Mutations in a minibinder against a Ktedonobacterales ester cyclase

Target, an ester cyclase from Ktedonobacterales: MLTEANKAVARDFYEAIKAYNEGDELALERVLAPSFVNHRPLAGQTPDIEGLKLPAFHQAFSQIHVTILDQIAEEDKVVDVTAWSLLHTGEFMGVPATGKRISYTEINVLRVVDGMVVERWGLPDEIHILQQLGIVSLQA

Starting binder: MKKDEPLMEVGARFDEETKTLIVMVAYRKNGKLVVEYYEIKPDDKDLTEKQRKLLEEALEIVRKAKEEGKPIVLGAELDENGNPKIIPAEIPKR

Structure prediction before any mutation:
């Protein structure tokens, strides 16, 4: 089994998102297979590598840090619970940069084949990002 | 690593195109990470009572948002018993 190698690929995926944010335009292609599918993409995203490039996100946030809180690998899948820290340095949904550090969690399932991520099921905690920026208020 | 701390995370999203509620729950059981992933649709015949309740909560939020011409914004939290529930969010008036 290649479970430890697959765990390393999952870590590379999160580092590739950080690297892409910092201007490495090919970072995602080094970790994601050309056949990559992002399941259940956000509205307006294509289900491929280009869909993960999220320009509104990367223009608004910088200094991305990801901590893996827990991780399990079985067969060809890696399941991660991650904590994300972002610095709000640009406009996001009409809110100018606040300089706040935004924190949220994300659950990801990644399928890894031959050292590349081929599929992702992810569920970011976007409602709490929006709340921290004052864009939404939570209702009971 | 903080593997021995309690871990209880939940998230939800509604996919309008397929009318599917997606829910993920992460927790530790006997020190190991467990993640449950659900795709819940109105026409599923095998829904548990908890899944049906989550879907009804999501669909009510979706219905209300559409009637008001507003974006659909929802997520999940854990209730007092540690079970997921769907919550709405509203864009504040300006």
């Amino acid at each position: 089994m290649l479970t430890e190698a697959n765990k390393a690929v999952a870590r590379d995926f999160y580092e590739a998102i950080k690297a892409y944010n910092e201007g490495d335009e090919l970072a995602l292609e080094r970790v994601l297979a050309p056949s990559f599918v992002n399941h259940r993409p956000l509205a307006g995203q294509t289900p491929d590598i280009e869909g993960l490039k999220l320009p509104a996100f990367h223009q608004a946030f910088s200094q991305i840090h990801v901590t893996i809180l827990d991780q399990i690998a079985e067969e060809d899948k890696v399941v991660d619970v991650t904590a994300w820290s972002l610095l709000h340095t640009g406009e996001f949904m009409g809110v100018p940069a606040t300089g706040k550090r935004i924190s949220y969690t994300e659950i990801n399932v990644l399928r890894v084949v031959d050292g590349m991520v081929v599929e992702r099921w992810g569920l970011p905690d976007e409602i709490h990002i929006l709340q921290q920026l004052g864009i939404v208020s939570l209702q009971a | 690593m903080k593997k021995d701390e309690p871990l209880m995370e939940v998230g939800a999203r509604f996919d309008e195109e397929t009318k599917t509620l997606i829910v993920m729950v992460a927790y530790r059981k006997n020190g190991k990470l467990v993640v449950e992933y659900y795709e819940i649709k109105p026409d599923d015949k095998d829904l548990t009572e908890k899944q049906r309740k989550l879907l009804e909560e999501a669909l009510e939020i979706v219905r209300k948002a559409k009637e008001e011409g507003k974006p659909i914004v929802l997520g999940a939290e854990l209730d007092e018993n540690g079970n997921p529930k769907i919550i709405p969010a509203e864009i504040p008036k300006r």

All structures and binding outcomes here are computed predictions, with no measurements behind them.

1. Q: Is predicted binding lower or higher after the binder mutation Glu9Lys? A: Higher. In strand 1, lysine still rests against target Thr105 but loses the hydrogen bond to it, while binder Leu7 gains contact with target Asp70. A positive charge may suit this area better than a negative one. This variant becomes the reference, the best design so far, on which further mutations are made and judged.

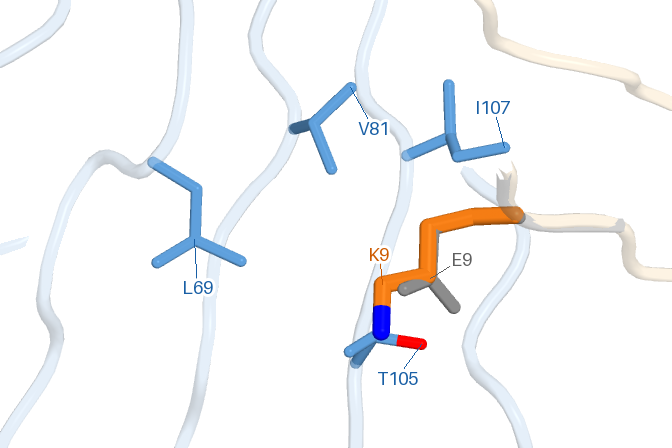
Glu9Lys near target Val81, Thr105 and Ile107, with the old side chain gray, the new one orange and target residues blue. Throughout, dashed lines are the polar contacts of just the one model drawn; the text goes by what most predictions agree on, which may be fewer bonds.

2. Q: Could Lys9Leu weaken the modelled interaction? A: Yes, it likely does. Leucine touches target Val81 and Ile107 as well as Thr105, but binder Leu7 and Pro92 lose contact with target Asp70 and Val136, respectively. The extra hydrophobic contact apparently cannot offset these losses or the missing charge. Lys9 stays.

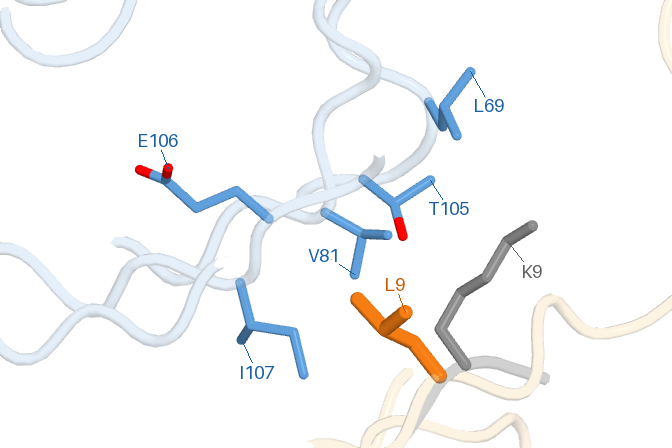
Lys9Leu near target Val81, Thr105 and Ile107.

3. Q: How does Asp15Thr change predicted binding? A: It erodes it severely. Asp15 in strand 1 forms a salt bridge with target Arg40, and the variant cannot be placed reliably on the target. Neutral threonine probably cannot replace that charge pairing, and Asp15 is kept.

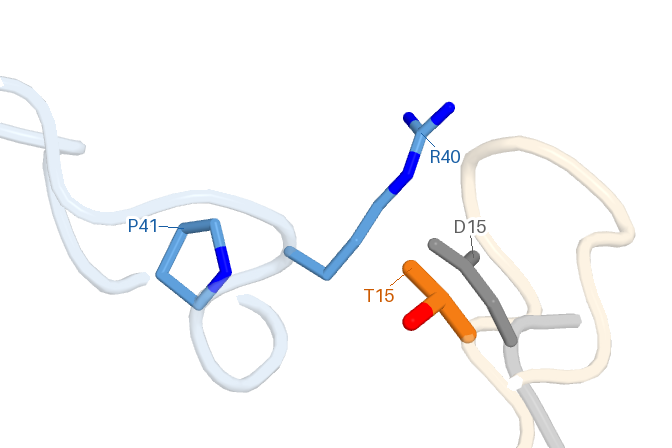
Asp15Thr beside target Arg40 and Pro41.

4. Q: Is computed binding lower or higher after Lys9Glu, Thr20Lys and Pro92Lys? A: Much lower. Glu9 regains its hydrogen bond to target Thr105, and Lys92 adds a backbone hydrogen bond to target Ile135. In strand 2, however, Lys20 puts a positive charge beside target Arg40, where threonine nestles in the reference. Repulsion is a plausible cause, though no mutation is isolated. None is kept.

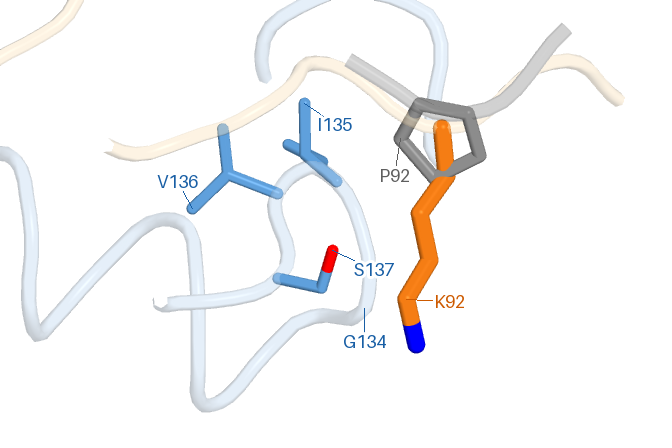
Pro92Lys beside target Ile135, Val136 and Ser137.

5. Q: Could Gly75Glu, Glu90Thr and Ile91Val weaken the interaction? A: Yes, a large loss is predicted. In the reference, Gly75 grazes target Ile127, Ile91 grazes target Ile135 and Val136, and Glu90 pairs its backbone with target Ser137. The variant has no dependable binding geometry, so the cause is unresolved and the reference stands.

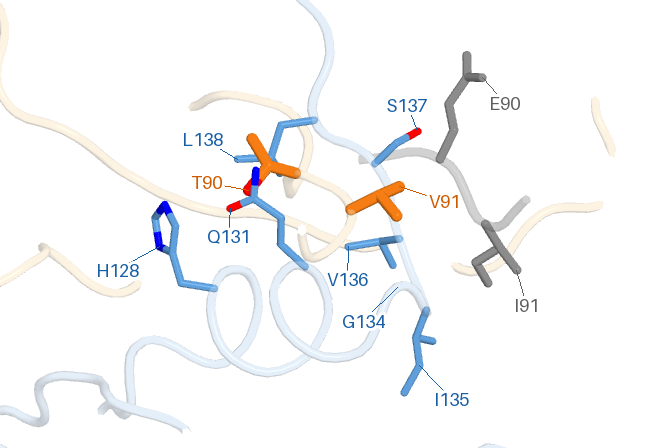
Glu90Thr and Ile91Val, overlaid on the reference pose, near target Ile135, Val136 and Ser137.

6. Q: What do Gly11Tyr, Arg13Tyr and Glu77Phe do to modelled binding? A: They erode it sharply. Arg13 normally hydrogen-bonds to the backbone of target Arg40, while Gly11 skims target Leu123 and Glu77 skims target His128 and Leu138. Three aromatic rings may crowd the interface, but their placement is uncertain. All are dropped.

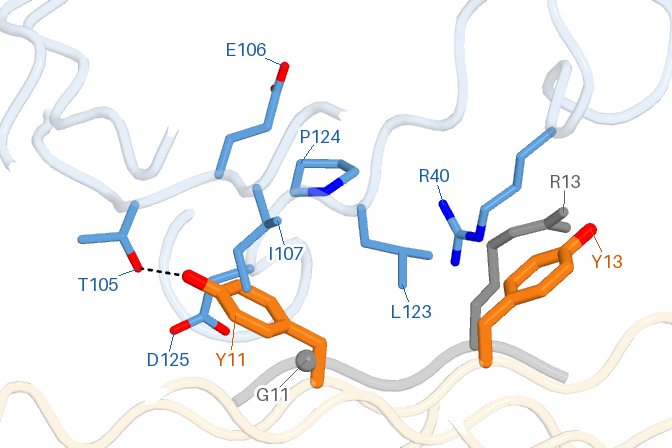
Gly11Tyr and Arg13Tyr near target Arg40, Ile107 and Leu123.

7. Q: Is expected binding lower or higher after Thr20Glu and Ile87Lys? A: Far lower, and no convincing complex emerges. Glutamate could in principle pair with target Arg40, but may fit less well than threonine. In strand 5, lysine brings a charge where Ile87 meets the hydrophobic target residues Ile127 and Leu138. Either could be responsible, and neither is kept.

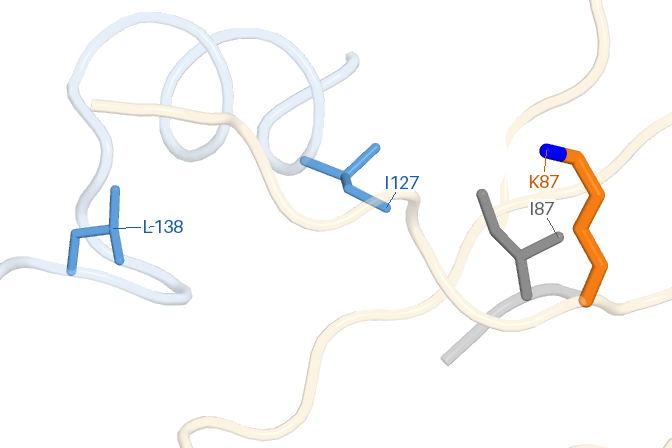
Ile87Lys beside target Ile127 and Leu138.

8. Q: Could Glu39Gln and Glu90Leu weaken the predicted interaction? A: Yes, greatly. Glutamine removes the charge behind the salt bridge from strand 3 to target Arg40, and leucine replaces a residue whose backbone bonds to target Ser137. Leucine could still make that bond, so the lost bridge is the likelier cause, although no trustworthy pose supports this. The reference is unchanged.

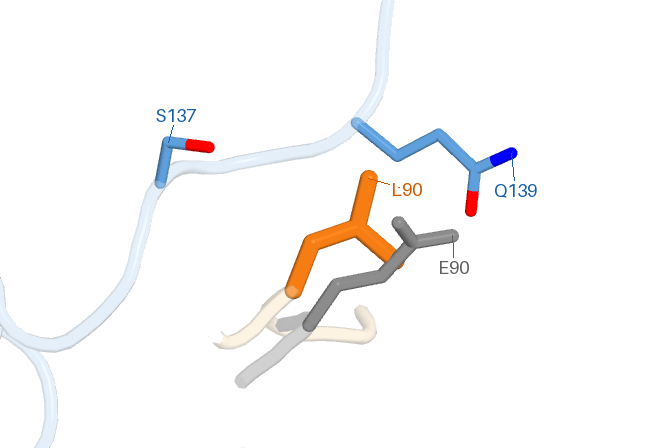
Glu90Leu beside target Ser137 and Gln139.

9. Q: How does Leu74Val change computed binding? A: It erodes it. Leu74 in strand 4 brushes target Ile127, whereas the shorter valine makes no lasting contact. Binder Lys32 gains target Ile72, and binder Pro92 loses target Val136. These small shifts do not clearly explain the result. Leu74 stays.

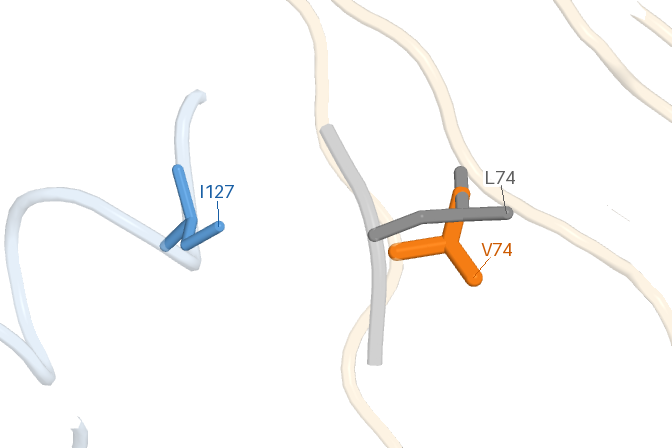
Leu74Val near target Ile127.

10. Q: Is predicted binding lower or higher after Arg28Gly and Glu39Met? A: Much lower. Arg28 forms a salt bridge with target Asp70, as Glu39 does with target Arg40, and both replacements are uncharged. Losing both bridges may explain why the binder finds no reliable position. The pair is discarded.

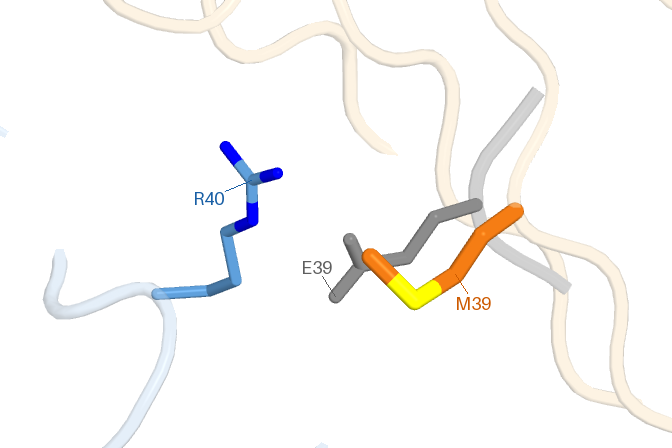
Glu39Met, overlaid on the reference pose, beside target Arg40.

11. Q: Could Arg28Tyr weaken the interaction? A: Yes, it is expected to. From strand 2, tyrosine touches and hydrogen-bonds to target Asp70, but the salt bridge is gone. Binder Leu7 and Leu33 also lose target Asp70 and Val79, respectively. A neutral partner seems a poorer match for the aspartate, and Arg28 remains.

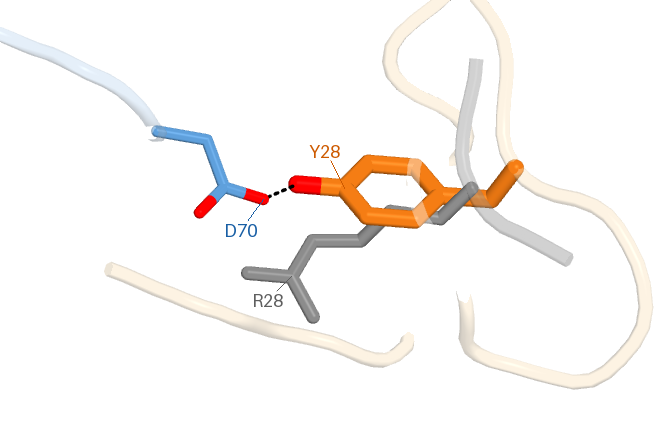
Arg28Tyr beside target Asp70.

12. Q: What do Leu7Phe and Glu39Ile do to predicted binding? A: They erode it heavily, leaving the pose undetermined. In the reference, loop residue Leu7 lies against target Leu69, Asp70 and Val81. Phenylalanine may be too bulky there, and isoleucine cannot form the salt bridge to target Arg40. Neither carries forward.

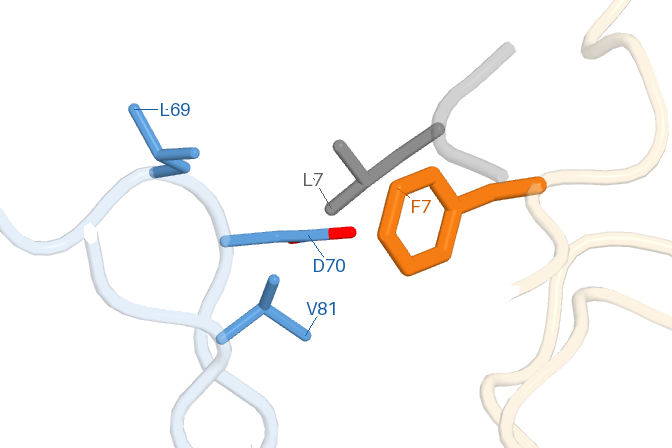
Leu7Phe near target Leu69, Asp70 and Val81.

13. Q: Is modelled binding lower or higher after Thr20Tyr? A: Far lower. Thr20 sits against target Arg40, and this mutation alone leaves no credible complex. A large ring probably crowds the arginine, suggesting that the position needs a compact side chain. Thr20 stays.

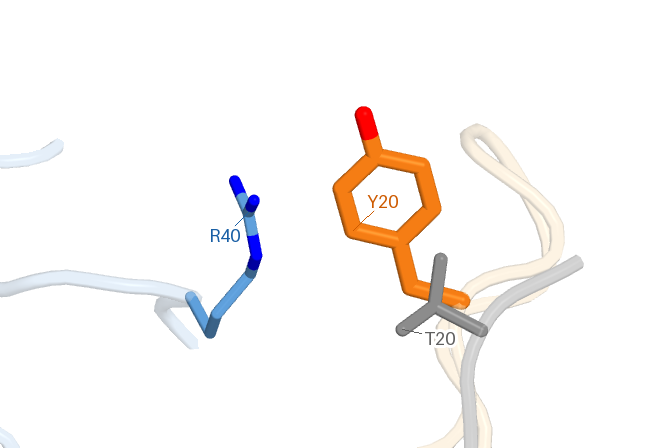
Thr20Tyr beside target Arg40.

14. Q: Could Arg13Ala weaken the computed interaction? A: Yes, by a wide margin. In strand 1, alanine loses the hydrogen bond to the backbone of target Arg40 and only grazes target Leu123. A new contact between binder Lys9 and target Ile107 apparently cannot compensate. Arg13 is retained.

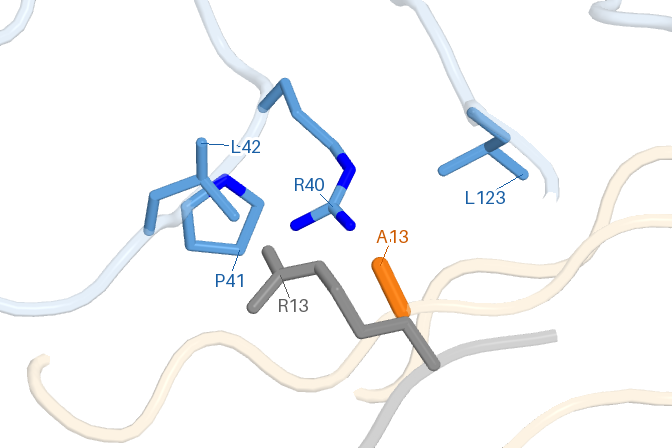
Arg13Ala near target Arg40, Pro41, Leu42 and Leu123.

15. Q: How do Leu47Ala, Lys50Glu and Pro92Lys change predicted binding? A: They boost it. Positions 47 (loop) and 50 (helix 1) make no persistent target contact before or after. Loop residue Pro92 touches target Val136, whereas Lys92 lies along target Ile135, Val136 and Ser137 and forms a backbone hydrogen bond with Ile135, plausibly using the NH that proline lacks. Binder Lys32 also gains target Ile72. Lys92 makes the same contacts in the much poorer variant 4 and is never tested alone, so credit stays with the trio. This variant becomes the reference.

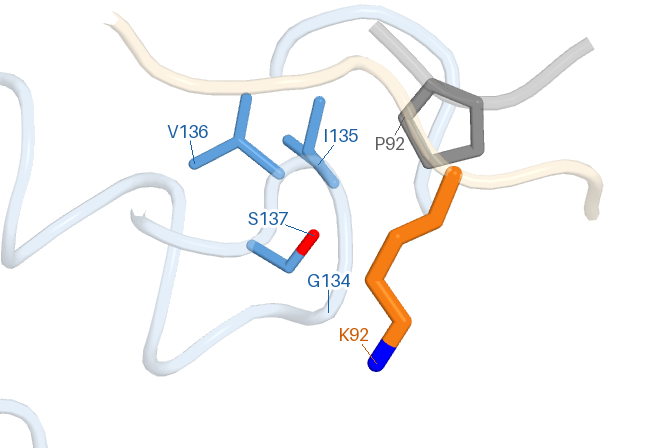
Pro92Lys alongside target Ile135, Val136 and Ser137.

16. Q: Is expected binding lower or higher after Leu33Tyr and Pro88Gly? A: Much lower. Leu33 in strand 3 fits among target Asp70, Gln71, Ile72, Val79 and Val81. Tyrosine keeps only Asp70, and binder Arg28 loses its salt bridge. Gly88 retains the backbone hydrogen bond to target Gln139 but not proline's packing. Despite some new contacts elsewhere, an oversized ring, a looser backbone or both probably spoil the fit. Neither mutation is kept.

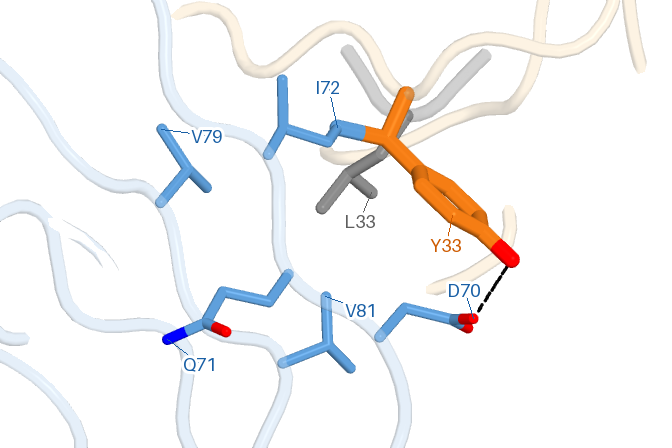
Leu33Tyr near target Asp70, Ile72, Val79 and Val81.

17. Q: Could Gly11Ala and Ile22Val weaken the interaction? A: Unlikely; they are predicted to strengthen it. Ala11 in strand 1 presses on target Leu123, which glycine hardly reaches. Val22 in strand 2 keeps isoleucine's contact with target Arg40 and adds Leu123, while binder Met24 gains target Trp121 and binder Glu39 settles against Arg40. Adding one carbon and removing another may let the sheet sit more snugly. Both are kept.

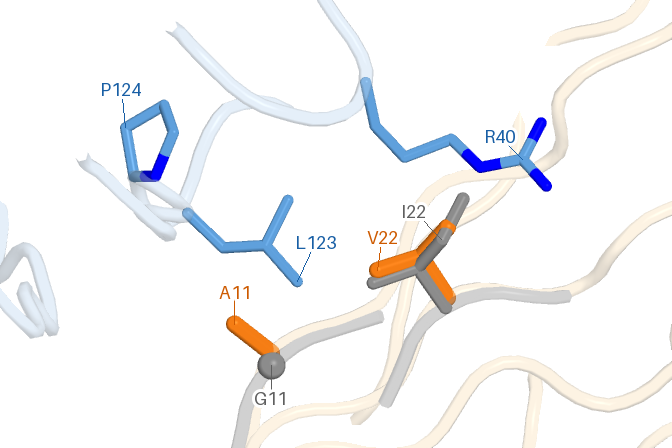
Gly11Ala and Ile22Val near target Arg40, Leu123 and Pro124.

Variant 17 is the best overall and is predicted to bind far better than the starting design. It carries Glu9Lys, Gly11Ala, Ile22Val, Leu47Ala, Lys50Glu and Pro92Lys.

Final binder: MKKDEPLMKVAARFDEETKTLVVMVAYRKNGKLVVEYYEIKPDDKDATEEQRKLLEEALEIVRKAKEEGKPIVLGAELDENGNPKIIPAEIKKR

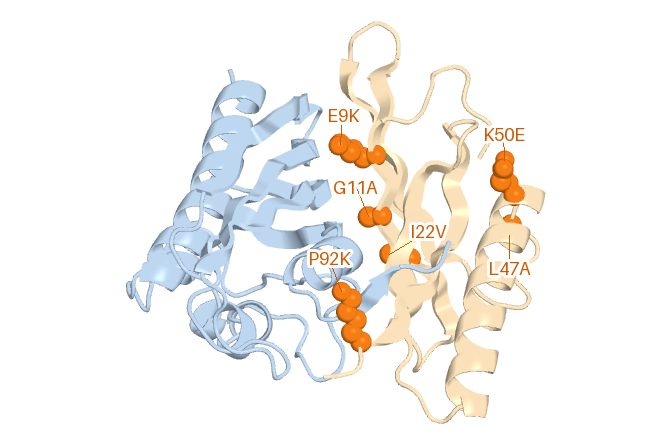
The final complex, with the target pale blue, the binder pale orange and the mutated side chains as orange spheres.

The predictions favor a binder that surrounds target Arg40 with acidic Asp15 and Glu39, compact Thr20, and Arg13 reaching the backbone of that target loop. The evidence for Glu39 is less direct, since it is only replaced alongside other mutations.

Across the binder's sheet, they favor small Ala11 and Val22 together against target Leu123, and lysine over glutamate or leucine at position 9. Binder Met24, Ala26, Val35 and Tyr37, none of them varied, cover a hydrophobic patch that includes target Ile107 and Trp121. Nearby, aliphatic Leu33 suits target Ile72, Val79 and Val81, and positive Arg28 suits target Asp70. Toward the binder's C-terminus, nonpolar Ile87 and Ala89 meet target Ile127, while Glu90 and Lys92 pair backbones with target Ser137 and Ile135.

The predictions argue against removing salt bridges, shortening Arg13 to alanine or putting a bulky residue at position 20. On the evidence of combined mutations, they also disfavor lysine at binder positions 20 and 87 and aromatic rings at 11 and 33.